Minibinder design against beta-phosphoglucomutase

The binder covers a largely helical surface of beta-phosphoglucomutase (glucose-1-phosphate phosphodismutase) from Eubacteriales, where aromatic and small nonpolar side chains lie among lysines and acidic residues. All structures and binding outcomes here are predictions, with no experimental affinity data behind them.

Target sequence: MKTRFDFGRFRCAIFDLDGTLLNSTDVWAKVDIDFLGKRNIEVPEDFIRKIKTHNFATGSKYVIERFNLDEKPEDIAKEWFDMAVQAYADDIDLKPGAADFLENLRQKGYKICIATASDRELYEACLKRNKIFDYFDNFTQSDEVERGKGFPDVYELAAKKCGFGADECVVFEDVYEAVCGAVNGDFYTVAVKDDASNGDIEKIKEKCNLFINDYYDLL

Starting binder, 88 residues: MKKKDKKATPVDRKVLEEIEEIADEIEEIYEKNGKDEEIRERLIEILEILLEILEKMARERGLEDNPYFKEVLDKVTSLLIMIKYKFR

Predicted complex (target, then binder):
């Protein structure tokens, strides 16, 4: 049975990308595993958990030390970036029902905005390939605000760019920290199921205003 | 205990100190202006030049094992990666 969404309550929808509109949260794990595979290194059991705590700068030094690589940190970072760009461009698809839901919002006259931690260099080609780029009236990146998605700042900026207050907007997110940020900013918050957040699913359901498995739940 | 910069000449040390100061200024500029794409691209170009200079110093002057050289190289490299590849 589908949970009904009251389209008349809001004027603006603010979407996260990775794990919310894009089926992409495993992309970095795949990149990290493939990186070792290209070097014929068997993936240690703890590798994904360990590498997940690093950025490109600290991660490149970590893999060099752990696996005794004769490579420069900046070359490794470039390789990881190139692999991710390729995955976004060619392999990442939409969450089920996302395109139909965006069209539904467009037909109802919604402003549709993005609030993402990702950079335009990664997501633009992906959105165009999936034929949803033209739905979005505004793009806001987390680096446009001082505080990350544990706070409402990025959603407030996205709403402001579209000319709306928090009470006129619905936010779509998939991770607990971001759901908290949006809810604490007085945004009606729809949490979208993503397998990378399965460990937090009960906390997410308790915090969000509505939880969906995919966008067919709203159609 | 081993003297810092054992193999570095006074001139080598001065060059390393100047590179470190430039990297610190780049980091400060990036913190204030990093959202400006033209500024970001210019800072990346400068860091890449500094990295080339450091790599040449390592090969030609035998500094690859000098502790201070390693510290400056790590700072320039980490800053370049952070500014250039900010997606993770």
């Amino acid at each position: 049975m589908k949970t009904r969404f009251d389209f008349g309550r809001f004027r603006c929808a603010i979407f996260d990308l990775d794990g919310t509109l894009l089926n992409s949260t495993d992309v970095w794990a795949k990149v990290d595993i493939d990186f070792l595979g290209k070097r014929n290194i068997e993936v240690p059991e703890d590798f994904i958990r360990k590498i997940k705590t690093h950025n490109f700068a600290t991660g490149s030094k970590y893999v060099i030390e752990r696996f005794n690589l004769d490579e420069k940190p900046e070359d490794i970072a470039k390789e990881w970036f190139d692999m991710a760009v390729q995955a976004y461009a060619d392999d990442i698809d939409l969450k089920p029902g996302a395109a139909d839901f965006l069209e539904n919002l467009r037909q109802k006259g919604y402003k549709i905005c993005i609030a993402t931690a990702s950079d335009r260099e990664l997501y633009e080609a992906c959105l165009k390939r999936n034929k949803i780029f033209d739905y979005f009236d505004n793009f806001t990146q987390s680096d446009e605000v001082e505080r990350g998605k544990g706070f409402p700042d990025v959603y407030e900026l996205a709403a402001k760019k579209c000319g709306f207050g928090a009470d006129e907007c619905v936010v779509f997110e998939d991770v607990y920290e971001a759901v908290c940020g949006a809810v604490n900013g007085d945004f009606y918050t729809v949490a979208v199921k993503d397998d990378a957040s399965n460990g937090d699913i009960e906390k997410i359901k308790e915090k969000c205003n509505l939880f969906i498995n995919d966008y067919y739940d709203l159609l | 205990m081993k003297k810092k910069d054992k193999k570095a000449t006074p001139v080598d040390r001065k060059v390393l100190e100047e590179i470190e100061e430039i990297a610190d200024e780049i980091e400060e500029i990036y913190e204030k202006n990093g959202k400006d794409e033209e500024i970001r691209e210019r800072l990346i170009e400068i860091l890449e030049i500094l990295l080339e200079i450091l790599e040449k110093m390592a090969r030609e002057r035998g500094l690859e094992d000098n502790p201070y050289f390693k510290e400056v190289l790590d700072k320039v490299t980490s800053l370049l990666i952070m500014i250039k590849y900010k997606f993770r």

Each candidate is made from the best design so far, the incumbent, and compared with it. Mutations always refer to the binder and carry forward only when a candidate becomes the incumbent.

1. Following E55V, the target is predicted to be bound less well than by the starting design. Binder E55, in helix 2, forms a salt bridge with target K72, while also lying near the like charge of target E74. Valine removes both the attraction and the repulsion, and the candidate cannot be placed reliably. A polar side chain may suit this charged spot better.

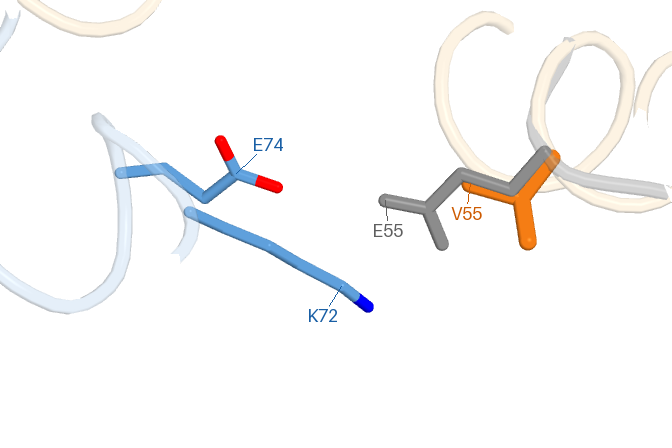
E55V overlaid on the earlier pose near target K72 and E74, with the old side chain gray, the new one orange and target residues blue. Here and below, any dashes link polar atoms that lie close in one sampled model; the description keeps to bonds found in a majority of the models.

2. For I81A+K86R, predicted affinity falls steeply. Binder I81, in helix 3, nestles among target F56, A57, P73, E74 and A77, and binder K86, in the terminal loop, pairs with target D119 and D143. No dependable binding mode remains. Arginine keeps the charge while alanine gives up much nonpolar surface, so I81A is the likelier cause, though neither is tested alone.

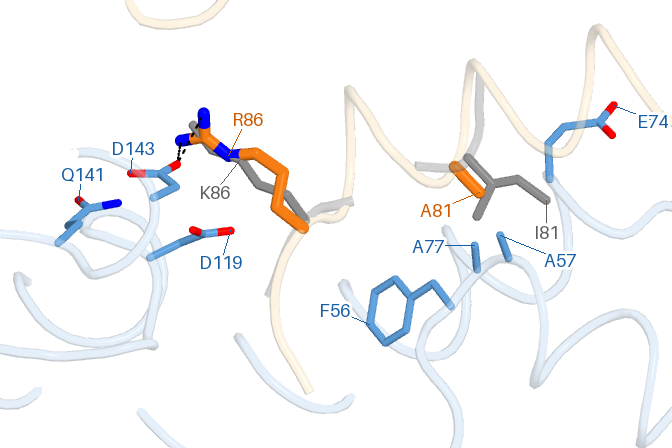
I81A+K86R with target F56, A57, E74, A77, D119 and D143.

3. The computed binding call for F87Q is a gain. In the terminal loop, binder F87 rests against target F81, D119 and L122, whereas glutamine only grazes target F56. The lost contacts do not explain the gain, although a polar residue may sit more comfortably than a ring beside the target's aspartate. This candidate becomes the incumbent.

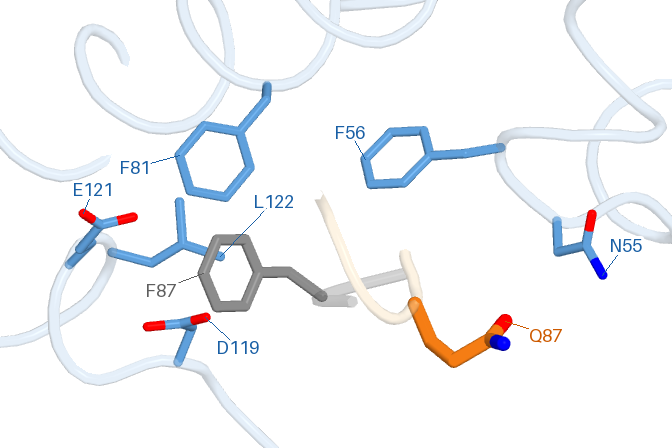
F87Q with target F56, F81, D119 and L122.

4. For this binder, L51R+T77I+Q87D+R88T is expected to hinder binding severely. In the incumbent, L51 of helix 2 leans on target E74, T77 of helix 3 meets target P73, and Q87 makes little contact. Binder R88 lies along target W28, N55 and F56 and forms a salt bridge with target D32. The candidate's placement is uncertain. Losing that arginine while adding an acid near the target's carboxylates is a plausible cause, but the effects cannot be separated.

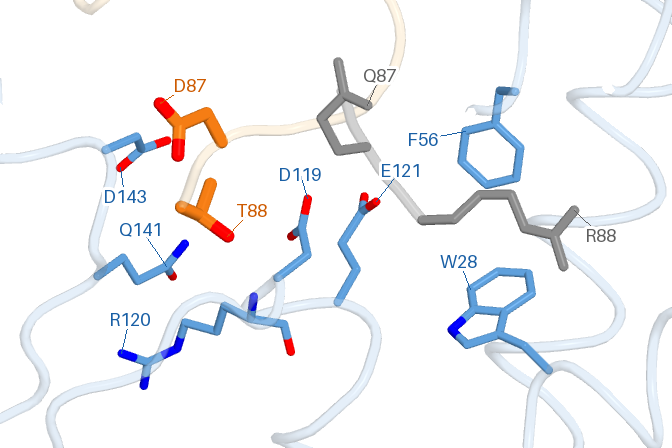
R88T and Q87D overlaid on the earlier pose near target W28, F56, D119 and D143.

5. With Y85W+R88Y, modelled binding is far weaker than the incumbent's. Binder Y85, in helix 3, fits against target F56, A77, K78 and F81. Tryptophan may be too large for that space, and tyrosine at 88 cannot reproduce the salt bridge to target D32. Either could explain why the candidate finds no convincing fit.

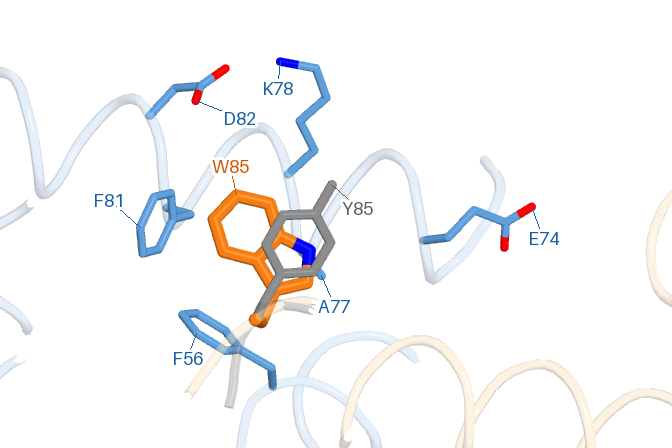
Y85W overlaid on the earlier pose near target F56, A77, K78 and F81.

6. Predicted affinity drops sharply for Y85L+Q87L, and the binding geometry becomes unreliable. Leucine replaces both the binder ring that meets target F56 and F81 and the glutamine that skims target F56. Position 85 has more contact to lose, which suggests that nonpolar character alone is not enough there.

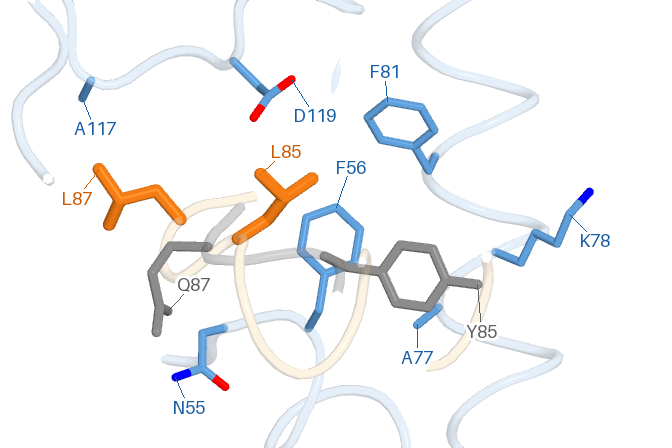
Y85L+Q87L with target F56, A77, K78, F81 and D119.

7. The prediction for E55H+I81V+Y85L+R88I is a large loss. The candidate gives up the charges that pair with target K72 and D32, and shrinks both helix 3 side chains that flank target F56 and A77. It has no well-defined position on the target, and no single mutation can be blamed.

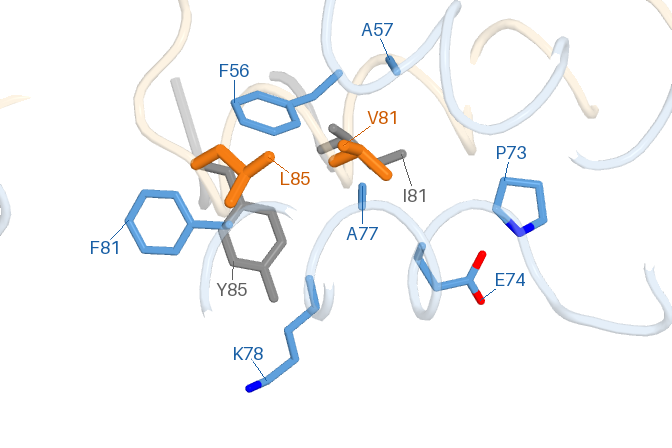
I81V and Y85L with target F56, A57, P73, A77 and F81.

8. On its own, Y85L is predicted to hinder binding greatly. Removing the binder tyrosine from target F56, A77, K78 and F81 is enough to leave the complex without a trustworthy pose, so it could account for candidates 6 and 7 as well. A flat ring probably reaches the target's phenylalanines and the aliphatic stem of its lysine in a way that leucine cannot.

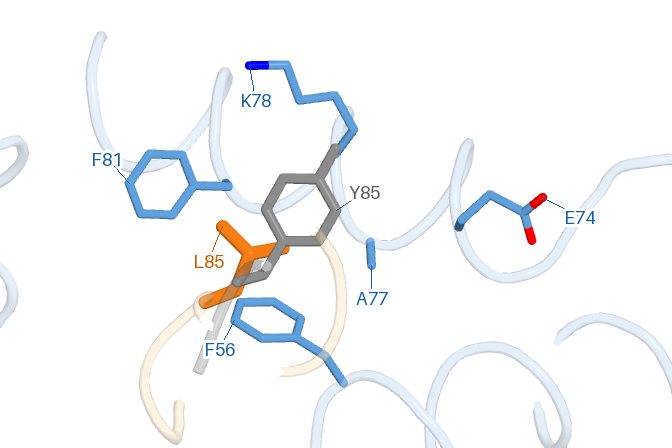
Y85L with target F56, A77, K78 and F81.

9. After E55D, the target is expected to be bound about as well as by the incumbent, which stays in place. The shorter acid only brushes target K72, but it also no longer crowds target E74. These effects may cancel. Set beside E55V, the result suggests that an acidic or polar residue here matters more than a fully formed salt bridge.

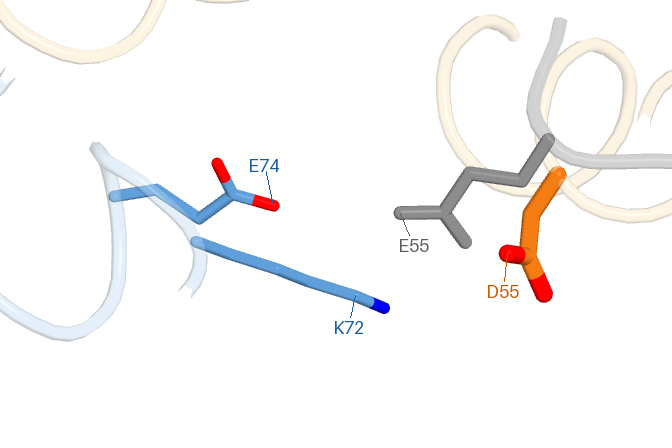
E55D with target K72 and E74.

10. For K35L+L51Y+E55K+I81V, computed affinity falls a long way, with no credible docking. Binder K35, in a loop, hydrogen-bonds to the backbone of target D143 and lies against that residue and target E144. Leucine cannot make that bond. Meanwhile, lysine at 55 would face the like charge of target K72, tyrosine adds bulk beside target E74, and valine trims the nonpolar contact at 81. Any of these could contribute.

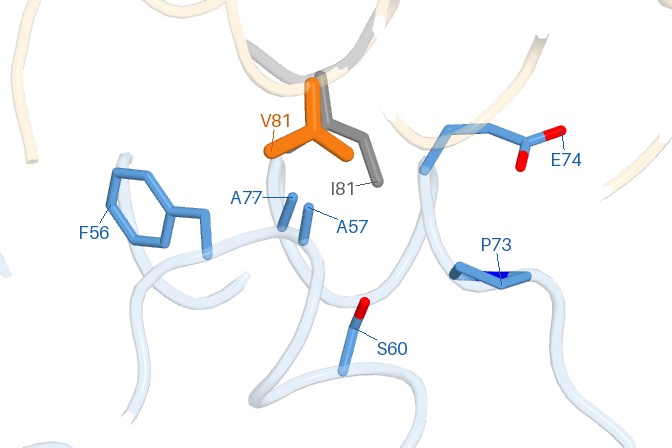
I81V overlaid on the earlier pose near target F56, A57, P73, E74 and A77.

11. The modelled outcome of K35Y+E55L+D74L+S78M is a heavy loss. In helix 3 of the incumbent, S78 hydrogen-bonds to target K61 and D74 touches the same lysine lightly. The candidate puts nonpolar side chains at both, and removes the charges facing target D143 and K72. Its pose is unresolved, probably because these charged parts of the target are left without suitable partners.

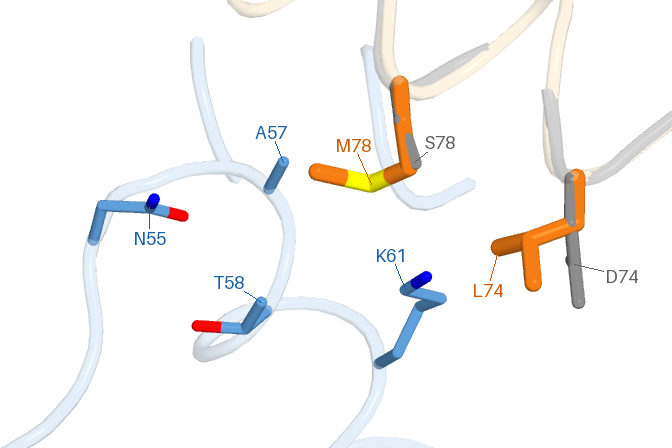
S78M and D74L overlaid on the earlier pose near target N55, A57, T58 and K61.

12. K35R+E55D+T77A+S78T is predicted to help binding. Binder R35 loses the lysine's backbone hydrogen bond, but stays against target D143 and E144 and reaches a new salt bridge with target E146. Binder D55 now pairs with target K72, and binder T78 keeps the hydrogen bond to target K61. Alanine at 77 gives up target P73 for a faint contact with target E74. The longer reach of arginine is a reasonable explanation, though it is not isolated. The new incumbent carries all four mutations along with F87Q.

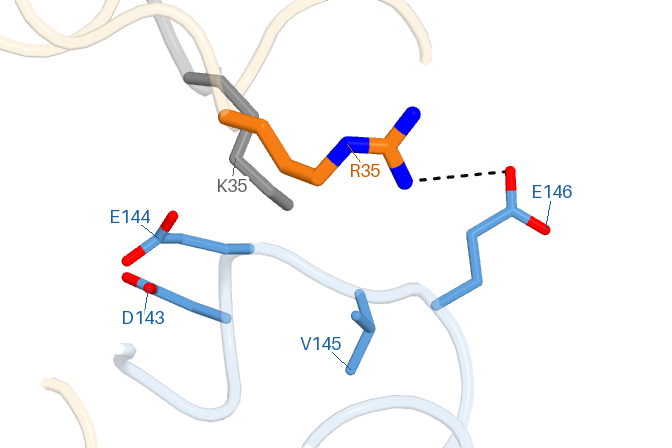
K35R with target D143, E144, V145 and E146.

13. Following R35W+I81F+Y85F+R88M, the target is predicted to be bound much more weakly, and the binder cannot be located with confidence. The salt bridges to target E146 and D32 both lose their arginine. Phenylalanine may overfill the space around binder position 81, and at 85 it keeps the ring but drops the hydroxyl. Whether that hydroxyl matters cannot be judged from this combination.

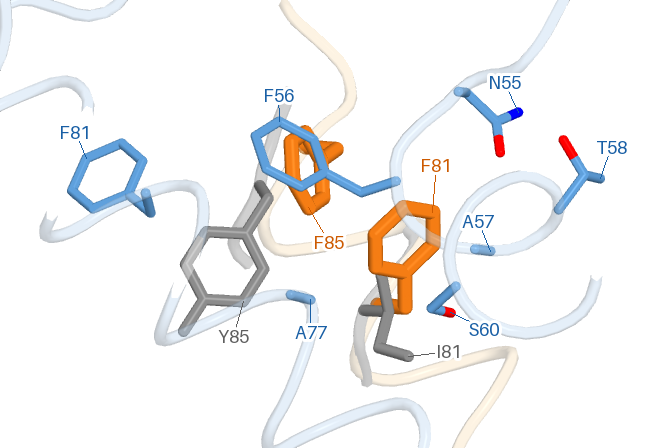
I81F and Y85F overlaid on the earlier pose near target F56, A57, A77 and F81.

14. Expected affinity falls for M82V. Binder M82, in helix 3, just reaches target A57, while valine makes no lasting contact. Elsewhere, the salt bridge between binder R35 and target E146 disappears. So small a local change explains little, but the distant loss suggests that the binder sits slightly differently.

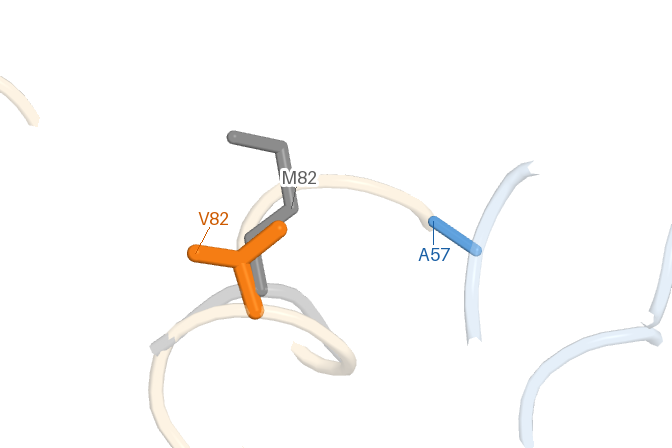
M82V with target A57.

15. The computed verdict on R35K+R88E is a major loss, with no secure binding mode. Position 35 returns to the lysine that earlier incumbents tolerated, so suspicion falls mainly on position 88. Glutamate there would repel target D32 and abandon the arginine's contacts with target W28, N55 and F56.

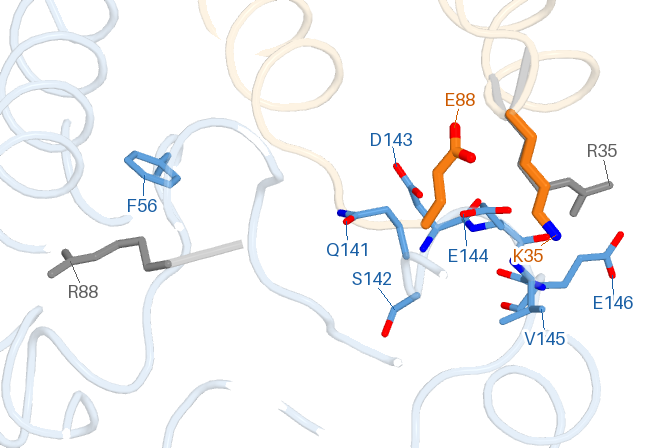
R88E and R35K overlaid on the earlier pose near target F56, D143, E144 and E146.

16. R13K is essentially binding-neutral in the prediction and is not kept. Neither side chain at this helix 1 position holds a contact with the target, and the charge is unchanged. Binder R35 slips off target D143 at no evident cost.

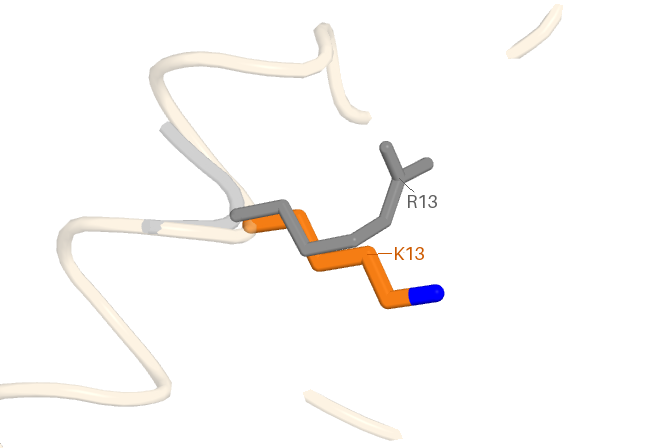
R13K, with no target residue close enough to be drawn.

17. With D55E+K86H, predicted binding is far poorer than the incumbent's. Binder E55 retains the salt bridge to target K72. Histidine at 86, however, loses the lysine's close contact and salt bridge with target D143 and only skims target F56 and D119. Binder R35 also loses its bridge to target E146. Since the two acids performed alike in candidate 9, the shorter, mostly uncharged histidine is the probable cause.

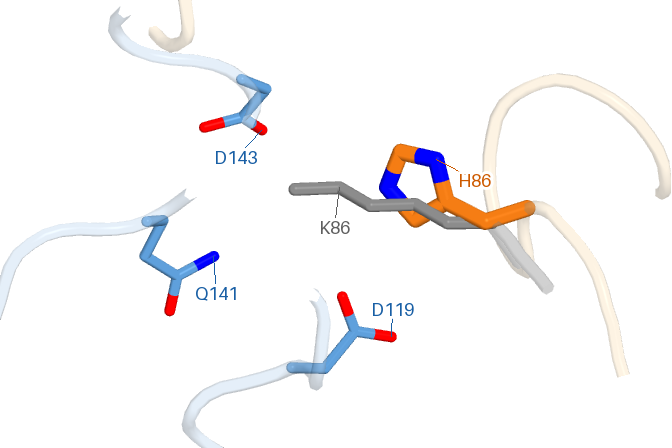
K86H with target D119, Q141 and D143.

18. For L80Y+M82T, predicted affinity rises. Binder L80, in helix 3, has no persistent contact, whereas tyrosine extends to lie against target E74, which binder L51 no longer does. Threonine at 82 keeps methionine's light touch on target A57. The new ring contact may drive the gain, but neither mutation is tested alone. Both are kept.

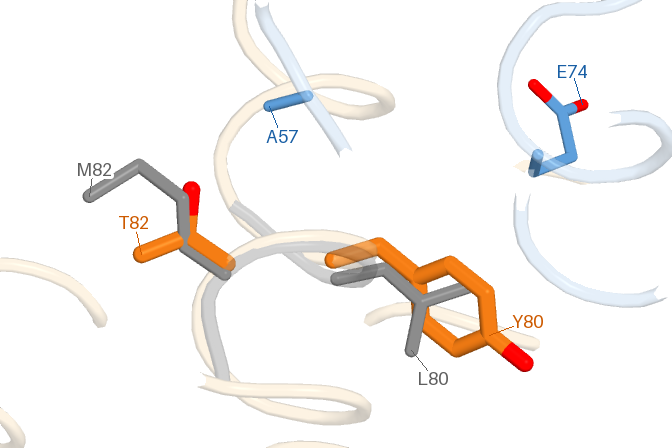
L80Y+M82T with target A57 and E74.

Candidate 18 is the best design overall, with a confidently modelled interface and predicted binding far better than the starting design's. It carries K35R+E55D+T77A+S78T+L80Y+M82T+F87Q.

Final binder: MKKKDKKATPVDRKVLEEIEEIADEIEEIYEKNGRDEEIRERLIEILEILLEILDKMARERGLEDNPYFKEVLDKVATLYITIKYKQR

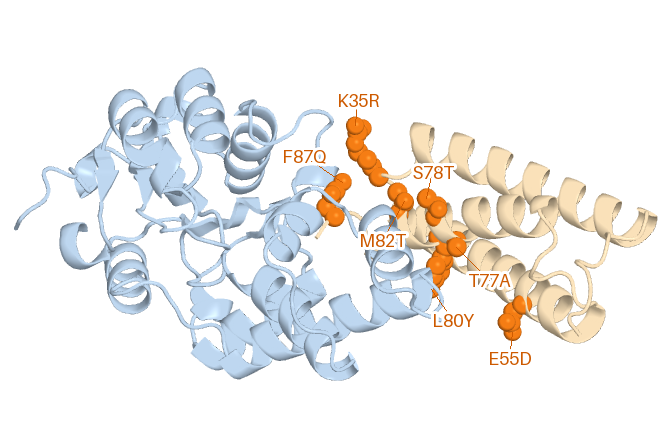
The final complex, with the target pale blue, the binder pale orange and side chains that differ from the start as orange spheres.

The predictions favor a binder that covers the target's patch around F56, A57, P73, A77 and F81 with isoleucine at position 81 and tyrosine at 85. The evidence is most direct for 85, where leucine alone is very costly. Smaller and larger residues at 81 fare badly too, though only in combinations. A tyrosine at binder position 80 extends the contact over target E74.

Around that patch, the predictions favor complementary charges. Binder R35 and K86 meet the target's acidic stretch from D143 to E146, and binder R88 pairs with target D32 while lying against target W28 and F56. The target's lysines take oxygen-bearing partners: an acid at binder position 55 for K72, and aspartate at 74 with a small hydroxyl residue at 78 for K61. At binder position 87, glutamine is preferred to phenylalanine despite making less contact.

The changes to avoid, by these predictions, are leucine at 85, valine at 55 or 82 and, on evidence from combinations, loss of the positive charge at 86 or 88 or nonpolar replacements for the polar contacts.